The target is a metallopeptidase family protein from Actinomycetes, or possibly one domain of it: MIEVSDERFEELVELAFDQVPQQFLDHMRNVVLLIEDFNPDSPYILGLYHGVALTERTFNHGGLPDSITIYKGALQNYCNSEEQLVEQVRVTVLHEIGHYFGLGEEDLHRLGYA

The starting antibody Fv, numbered sequentially along each chain, is: VH: QVQLQESGPGLVKPSETLSLTCTVSGFSVRFRLSHWVRQAPGKGLEWLGVIANEEFGLYNTPFTSRLTISVDTSKNQFSLKLSSVTAADTAVYYCARIGTRPFLHWGQGTLVTVSS VL: EIVLTQSPDFQSVTPKEKVTITCRASQSVGNYLHWYQQKPDQSPKLLIKHVSTLMSGIPSRFSGSGSGTDFTLTINSLEAEDAATYYCQQSKNSILTFGQGTKLEIK

Every structure and binding outcome here comes from computation, with no experimental measurement behind it.

Let's talk about VH R30F with VH F56L. The pair is predicted to hurt binding, so the starting sequence remains the working design. VH R30 lies against target L25 and hydrogen-bonds to its backbone, while VH F56 rests on target L64 and P65. Phenylalanine cannot supply that side-chain bond and leucine offers less surface, but the mutant cannot be placed reliably on the target, leaving the cause uncertain.

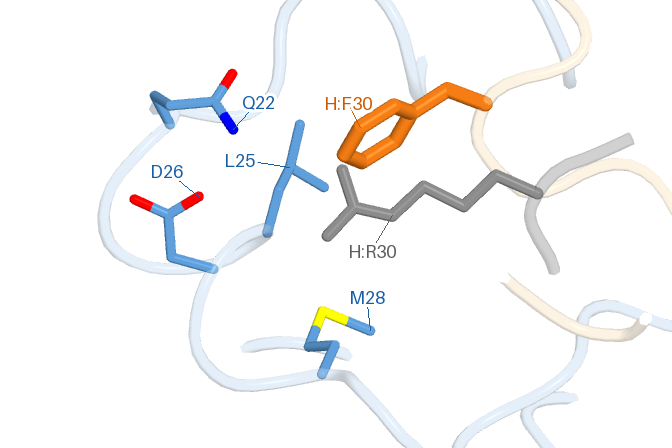
VH R30F near target Q22, L25, D26 and M28, with the old side chain gray, the new one orange and target residues blue. Throughout, dashed lines are the polar contacts of just the one model drawn; a bond that most other predictions lack is treated as absent in the text.

The VH G99F and T100S substitutions boost predicted affinity, and both enter the working design. In CDR-H3, G99 offers only a backbone hydrogen bond to target E10, whereas F99 settles among target D6, F9, E10, I35 and K72. VH S100 trades threonine's packing on target D6 and I35 for a backbone-to-backbone bond with I35. The ring probably covers exposed nonpolar surface while serine lets the backbones meet.

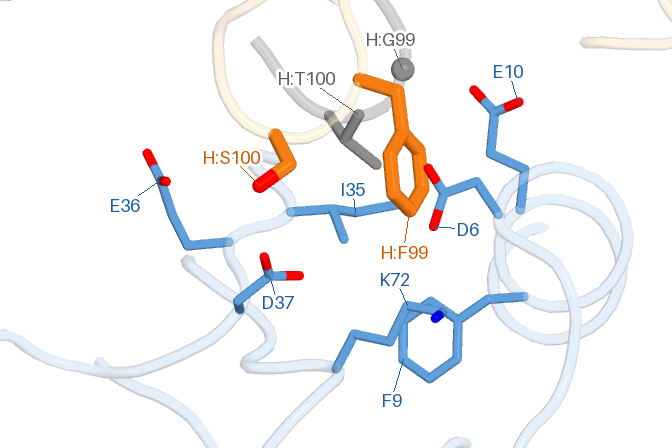
VH G99F and T100S beside target D6, F9, E10, I35 and K72.

Modelled binding after VH F31L and VL M55Y deteriorates, and neither is kept. VH L31 still reaches target F17 and M28 but gives up the ring's contacts with L25 and V31. VL Y55 presses on target D6, which methionine only grazes. The binder also shifts, parting VH F99 from target K72. Leucine may underfill its site, though the bulkier tyrosine could also be responsible.

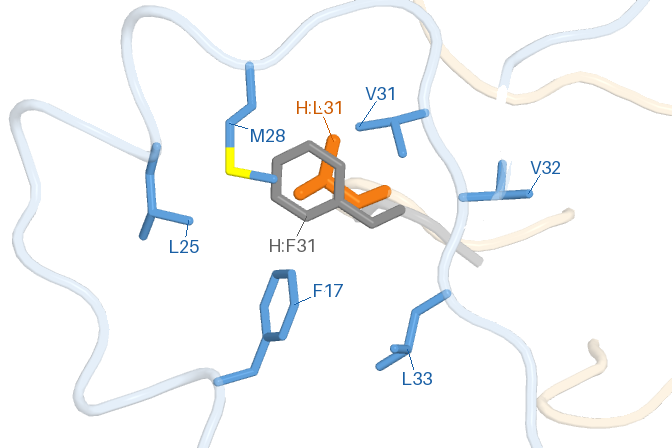
VH F31L beside target F17, L25, M28 and V31.

Consider VH F27L with VH F56Y. Predicted binding hardly changes, and the working design stands. VH F27 spans target E10, E11 and E14 along a helix; leucine reaches only E14. The ring at VH 56 moves from target G62 and G63 to P65, and VH R97 loses its salt bridge to target E10. These contacts seem to allow some latitude, unless the effects cancel.

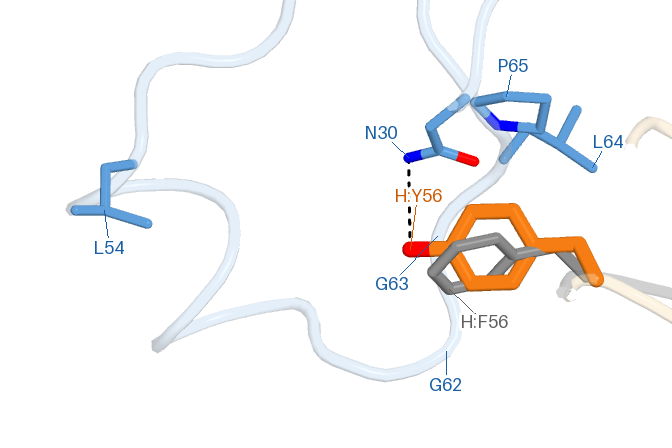
VH F56Y near target G62, G63, L64 and P65.

The VH F27K and N53L substitutions severely compromise predicted affinity and are dropped. Lysine might seem suited to the target glutamates under VH F27, and VH N53 only brushes target N30 and V31. Yet no dependable bound arrangement emerges for this mutant, so contacts cannot show which substitution does the damage.

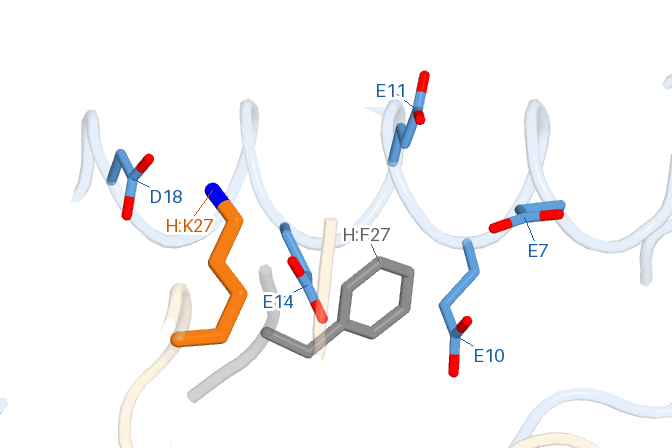
VH F27K near target E10, E11 and E14.

Computed binding after VH F56W and VL M55Q improves, and both are carried forward. The tryptophan lies on target L64 and P65, where phenylalanine in the working design meets G62 and G63. VL Q55 turns a glancing contact with target D6 into a hydrogen bond. Elsewhere, VH L104 gains packing on target D6 and VH R30 loses it on target L25. Both substitutions plausibly match their surroundings: a broad ring for nonpolar side chains, an amide for a carboxylate.

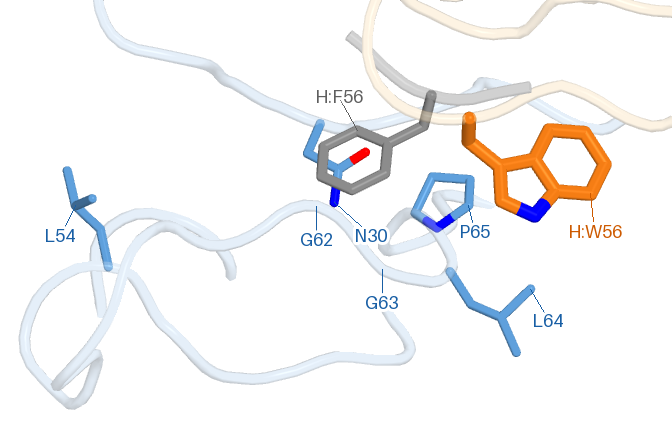
VH F56W near target G62, G63, L64 and P65.

Let's talk about VH F31H with VH P102A. Together they help predicted binding and join the working design. VH H31 keeps the packing on target F17 and M28 and the backbone bond with target L33. It gives up packing on target L25 and V31 but hydrogen-bonds to the V31 backbone, and VH R30 returns to L25. A polar ring may suit this mixture of nonpolar side chains and accessible backbone. VH 102 makes no lasting contact either way, though removing proline could relax the loop.

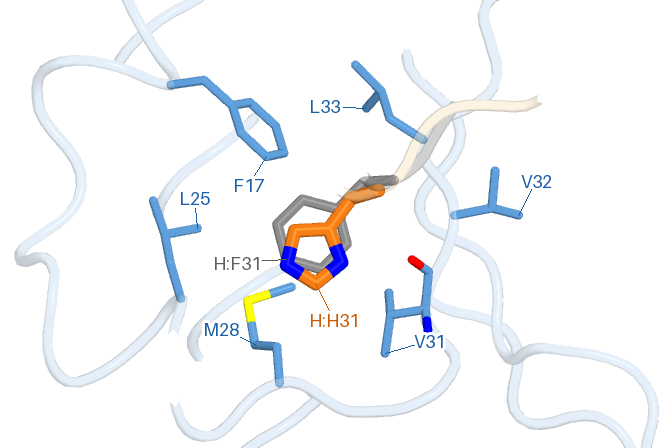
VH F31H beside target F17, M28, V31 and L33.

The VH F99L and L104I substitutions sharply reduce expected affinity and are discarded. VH L99 retains target D6, E10 and I35 but no longer reaches F9 or K72, and VH I104 keeps target D6 while losing E7. The binder shifts, and new contacts, including a hydrogen bond from VH S100 to target D37, do not compensate. The missing ring is a likely cause, although it is not tested alone.

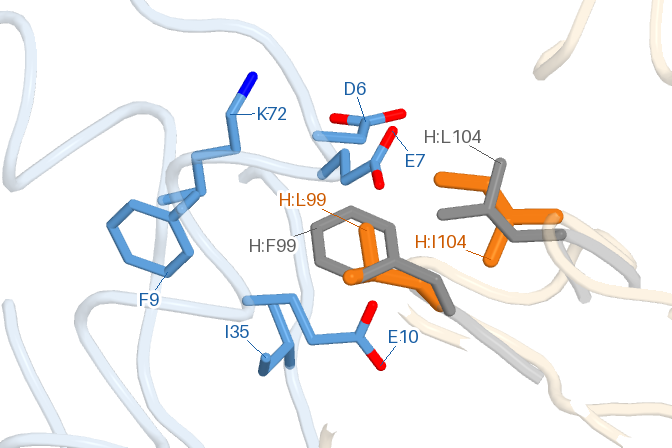
VH F99L and L104I beside target D6, E7, F9, I35 and K72.

Predicted binding after VH R30I and H31Y weakens, so the working design is unchanged. VH R30 forms a salt bridge with target D26 and hydrogen-bonds to target Q22 and the L25 backbone; isoleucine loses all of this and merely skims target V31. VH Y31 preserves histidine's packing but bonds to the backbone of target L25 in place of V31. The loss of arginine's polar contacts looks the more probable explanation.

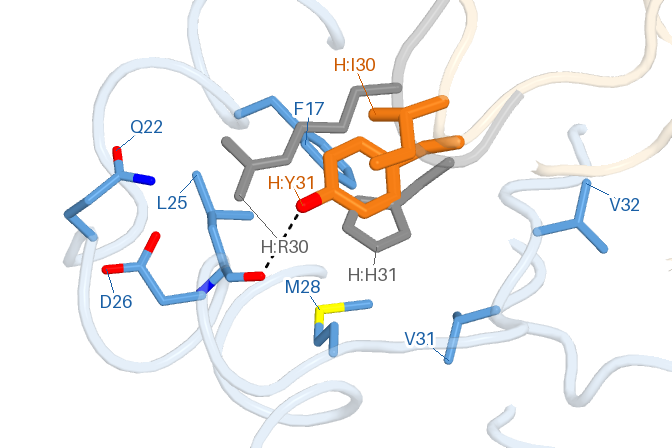
VH H31Y and R30I near target F17, Q22, L25, D26 and V31.

Take VH S28G, H31Y and R101E together. They hurt modelled binding and are set aside. VH G28 loses a faint contact with target E14, and VH Y31 lies against target F17, L25 and M28. VH E101 replaces a salt bridge to target E36 with neighbouring negative charges, which probably repel. Other contacts rearrange, with VH R32 taking over from VH R97 at target E10, so repulsion may be only part of the cost.

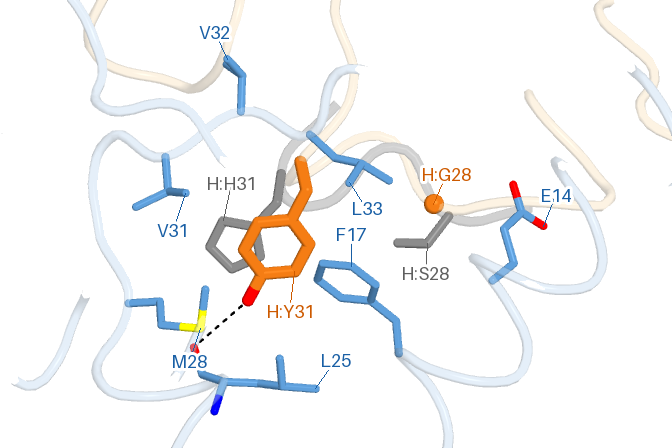
VH H31Y and S28G near target E14, F17, L25 and M28.

The VH R101K and VL N93S substitutions leave predicted affinity about the same and are not adopted. Lysine preserves both the packing and the salt bridge with target E36, suggesting that either long, positive side chain serves. VL 93 has no persistent contact before or after. New hydrogen bonds from VH N53 to the target V31 backbone and from VH S100 to target E36 come with the loss of VH R30's bond to target L25.

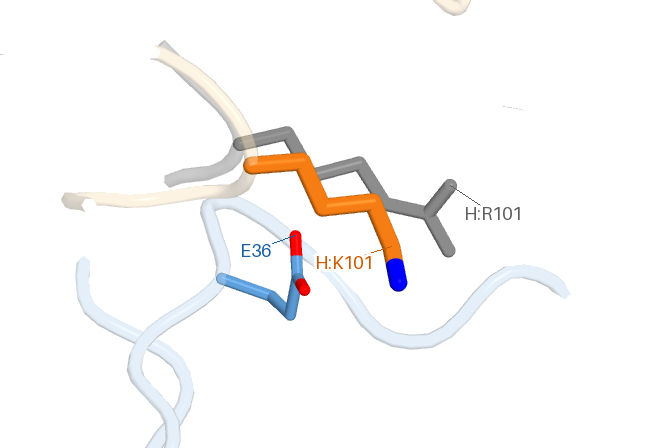
VH R101K beside target E36.

Computed binding after VH E54N, L58I and S100P deteriorates greatly, and the mutant is rejected. VH 54 and 58 do not steadily engage the target in either form. VH P100 touches target I35 but loses the backbone hydrogen bond to it, and VH R30 comes away from target L25. Proline has no backbone NH and restricts the loop's shape, so it probably disrupts pairing with this target strand.

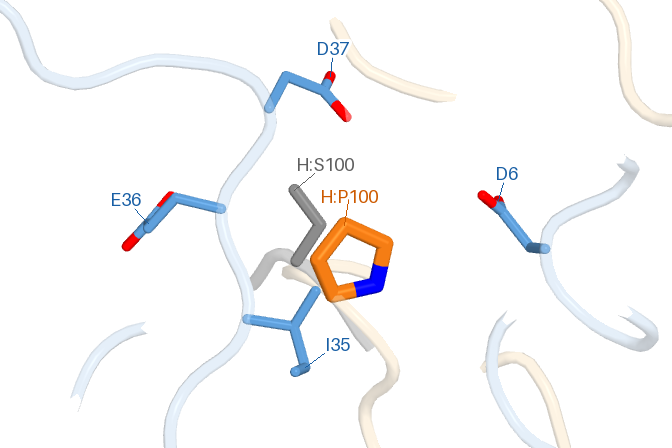
VH S100P beside target I35, E36 and D37.

Let's talk about VH E54D with VH S100T. The pair is expected to hurt binding and is not retained. VH 54 again has no stable contact. Threonine keeps the backbone bond with target I35 and adds packing on I35, E36 and D37, while VL H50 gains a hydrogen bond to target D37. These added contacts do not explain the decline, although it agrees with the earlier gain when serine replaced threonine alongside VH G99F.

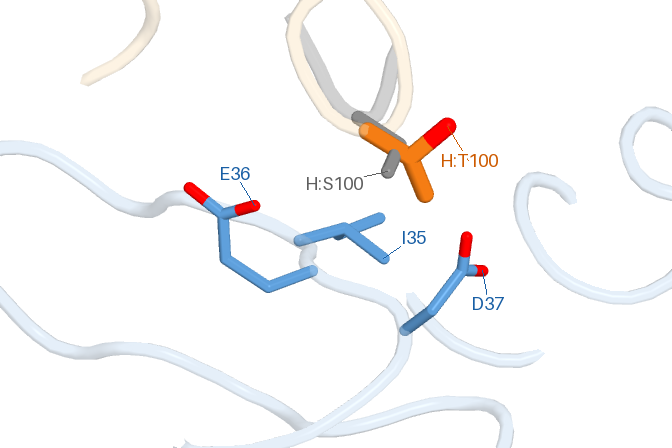
VH S100T beside target I35, E36 and D37.

The VH H31F and F99G substitutions, both reversions, cut predicted affinity heavily, and neither stays. VH F31 recovers packing on target L25 and V31 at the expense of histidine's hydrogen bond. VH G99 vacates the patch around target F9 and I35 and scarcely reaches E10. Hydrogen bonds from VH H105 to target E10 and from VL Q55 to target D6 also vanish, suggesting that VH F99 helps seat its neighbours.

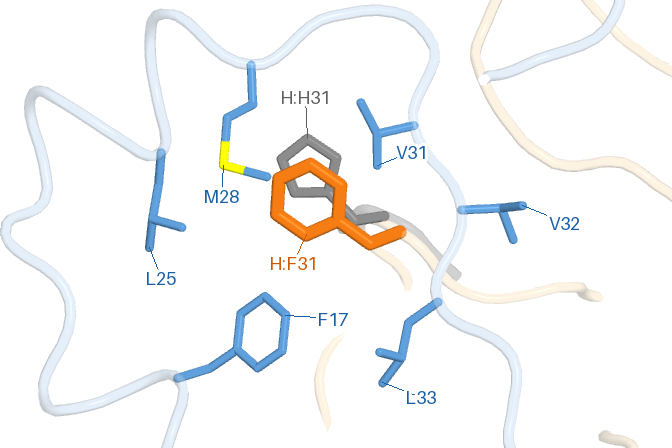
VH H31F beside target F17, L25, M28 and V31.

Modelled binding after VH H31D and VL H50Q falls steeply, and the working design keeps both histidines. VH D31 holds the backbone bond with target L33 but loses the packing on F17 and M28 and the bond to V31. VL 50 remains marginal, near target D37. A short, charged side chain is probably costly in the largely nonpolar site around VH 31.

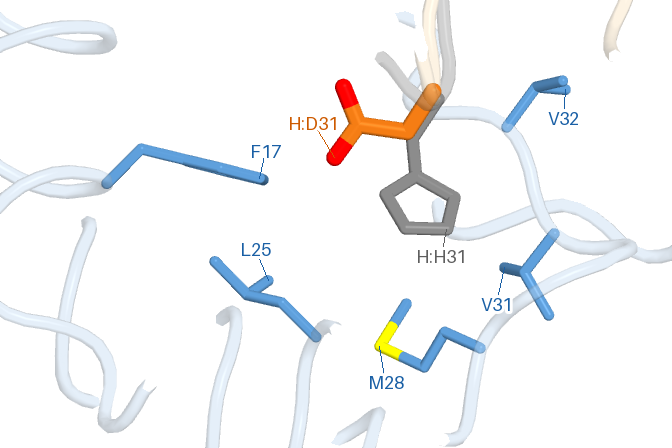
VH H31D beside target F17, L25, M28 and V31.

Consider VH G57A and R101K with VL Y32N. They help predicted binding, and all are kept. Neither VH 57 nor VL 32 makes a lasting target contact before or after. VH K101 lies against target E36 without the former salt bridge, and VH S100 gains a hydrogen bond to E36. That bond and the lysine also occur in an earlier mutant with no gain, so the contacts leave this improvement unexplained.

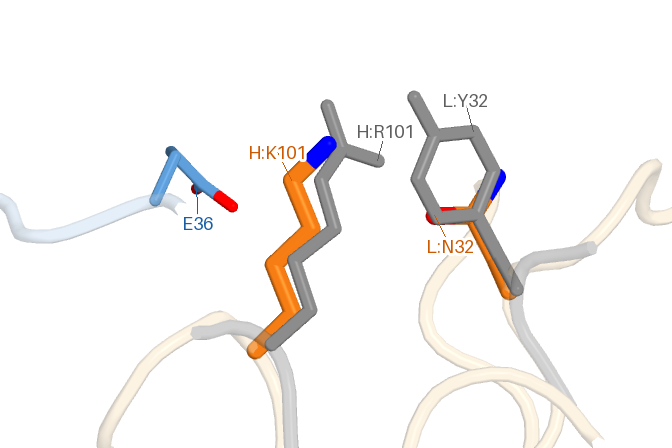
VH R101K and VL Y32N with target E36.

This mutant is the best design overall, with a confidently modelled interface and far better predicted binding than the start. It carries VH F31H, F56W, G57A, G99F, T100S, R101K and P102A, plus VL Y32N and M55Q: VH: QVQLQESGPGLVKPSETLSLTCTVSGFSVRHRLSHWVRQAPGKGLEWLGVIANEEWALYNTPFTSRLTISVDTSKNQFSLKLSSVTAADTAVYYCARIFSKAFLHWGQGTLVTVSS VL: EIVLTQSPDFQSVTPKEKVTITCRASQSVGNNLHWYQQKPDQSPKLLIKHVSTLQSGIPSRFSGSGSGTDFTLTINSLEAEDAATYYCQQSKNSILTFGQGTKLEIK

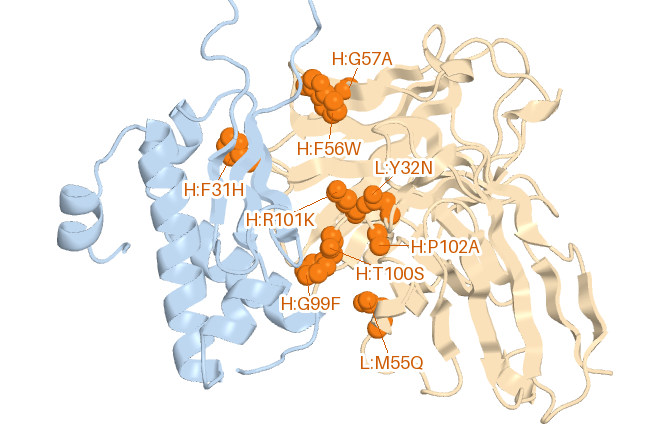
The final complex, with the target pale blue, the binder pale orange and side chains that differ from the start as orange spheres.

The predictions favor a binder that pairs its backbone with target L33 and I35, through VH 31 and 100, and sets rings on the nearby nonpolar patches. Because substitutions always come in groups, each preference is an inference. The best supported is phenylalanine at VH 99, against target F9 and I35. Histidine appears to suit VH 31, beside target F17 and M28, as serine suits VH 100 and tryptophan suits VH 56, over target L64 and P65.

Around this core, the predictions favor positive charges and hydrogen-bond donors facing the target's acidic residues: VH R30 at D26, VH R32 at E14, VH R97 at E10, lysine or arginine at VH 101 by E36, and VL K49 and Q55 at D6. They argue against leucine or glycine at VH 99, proline or threonine at VH 100, leucine, aspartate or perhaps tyrosine at VH 31, nonpolar replacements for VH R30, and a negative charge at VH 101.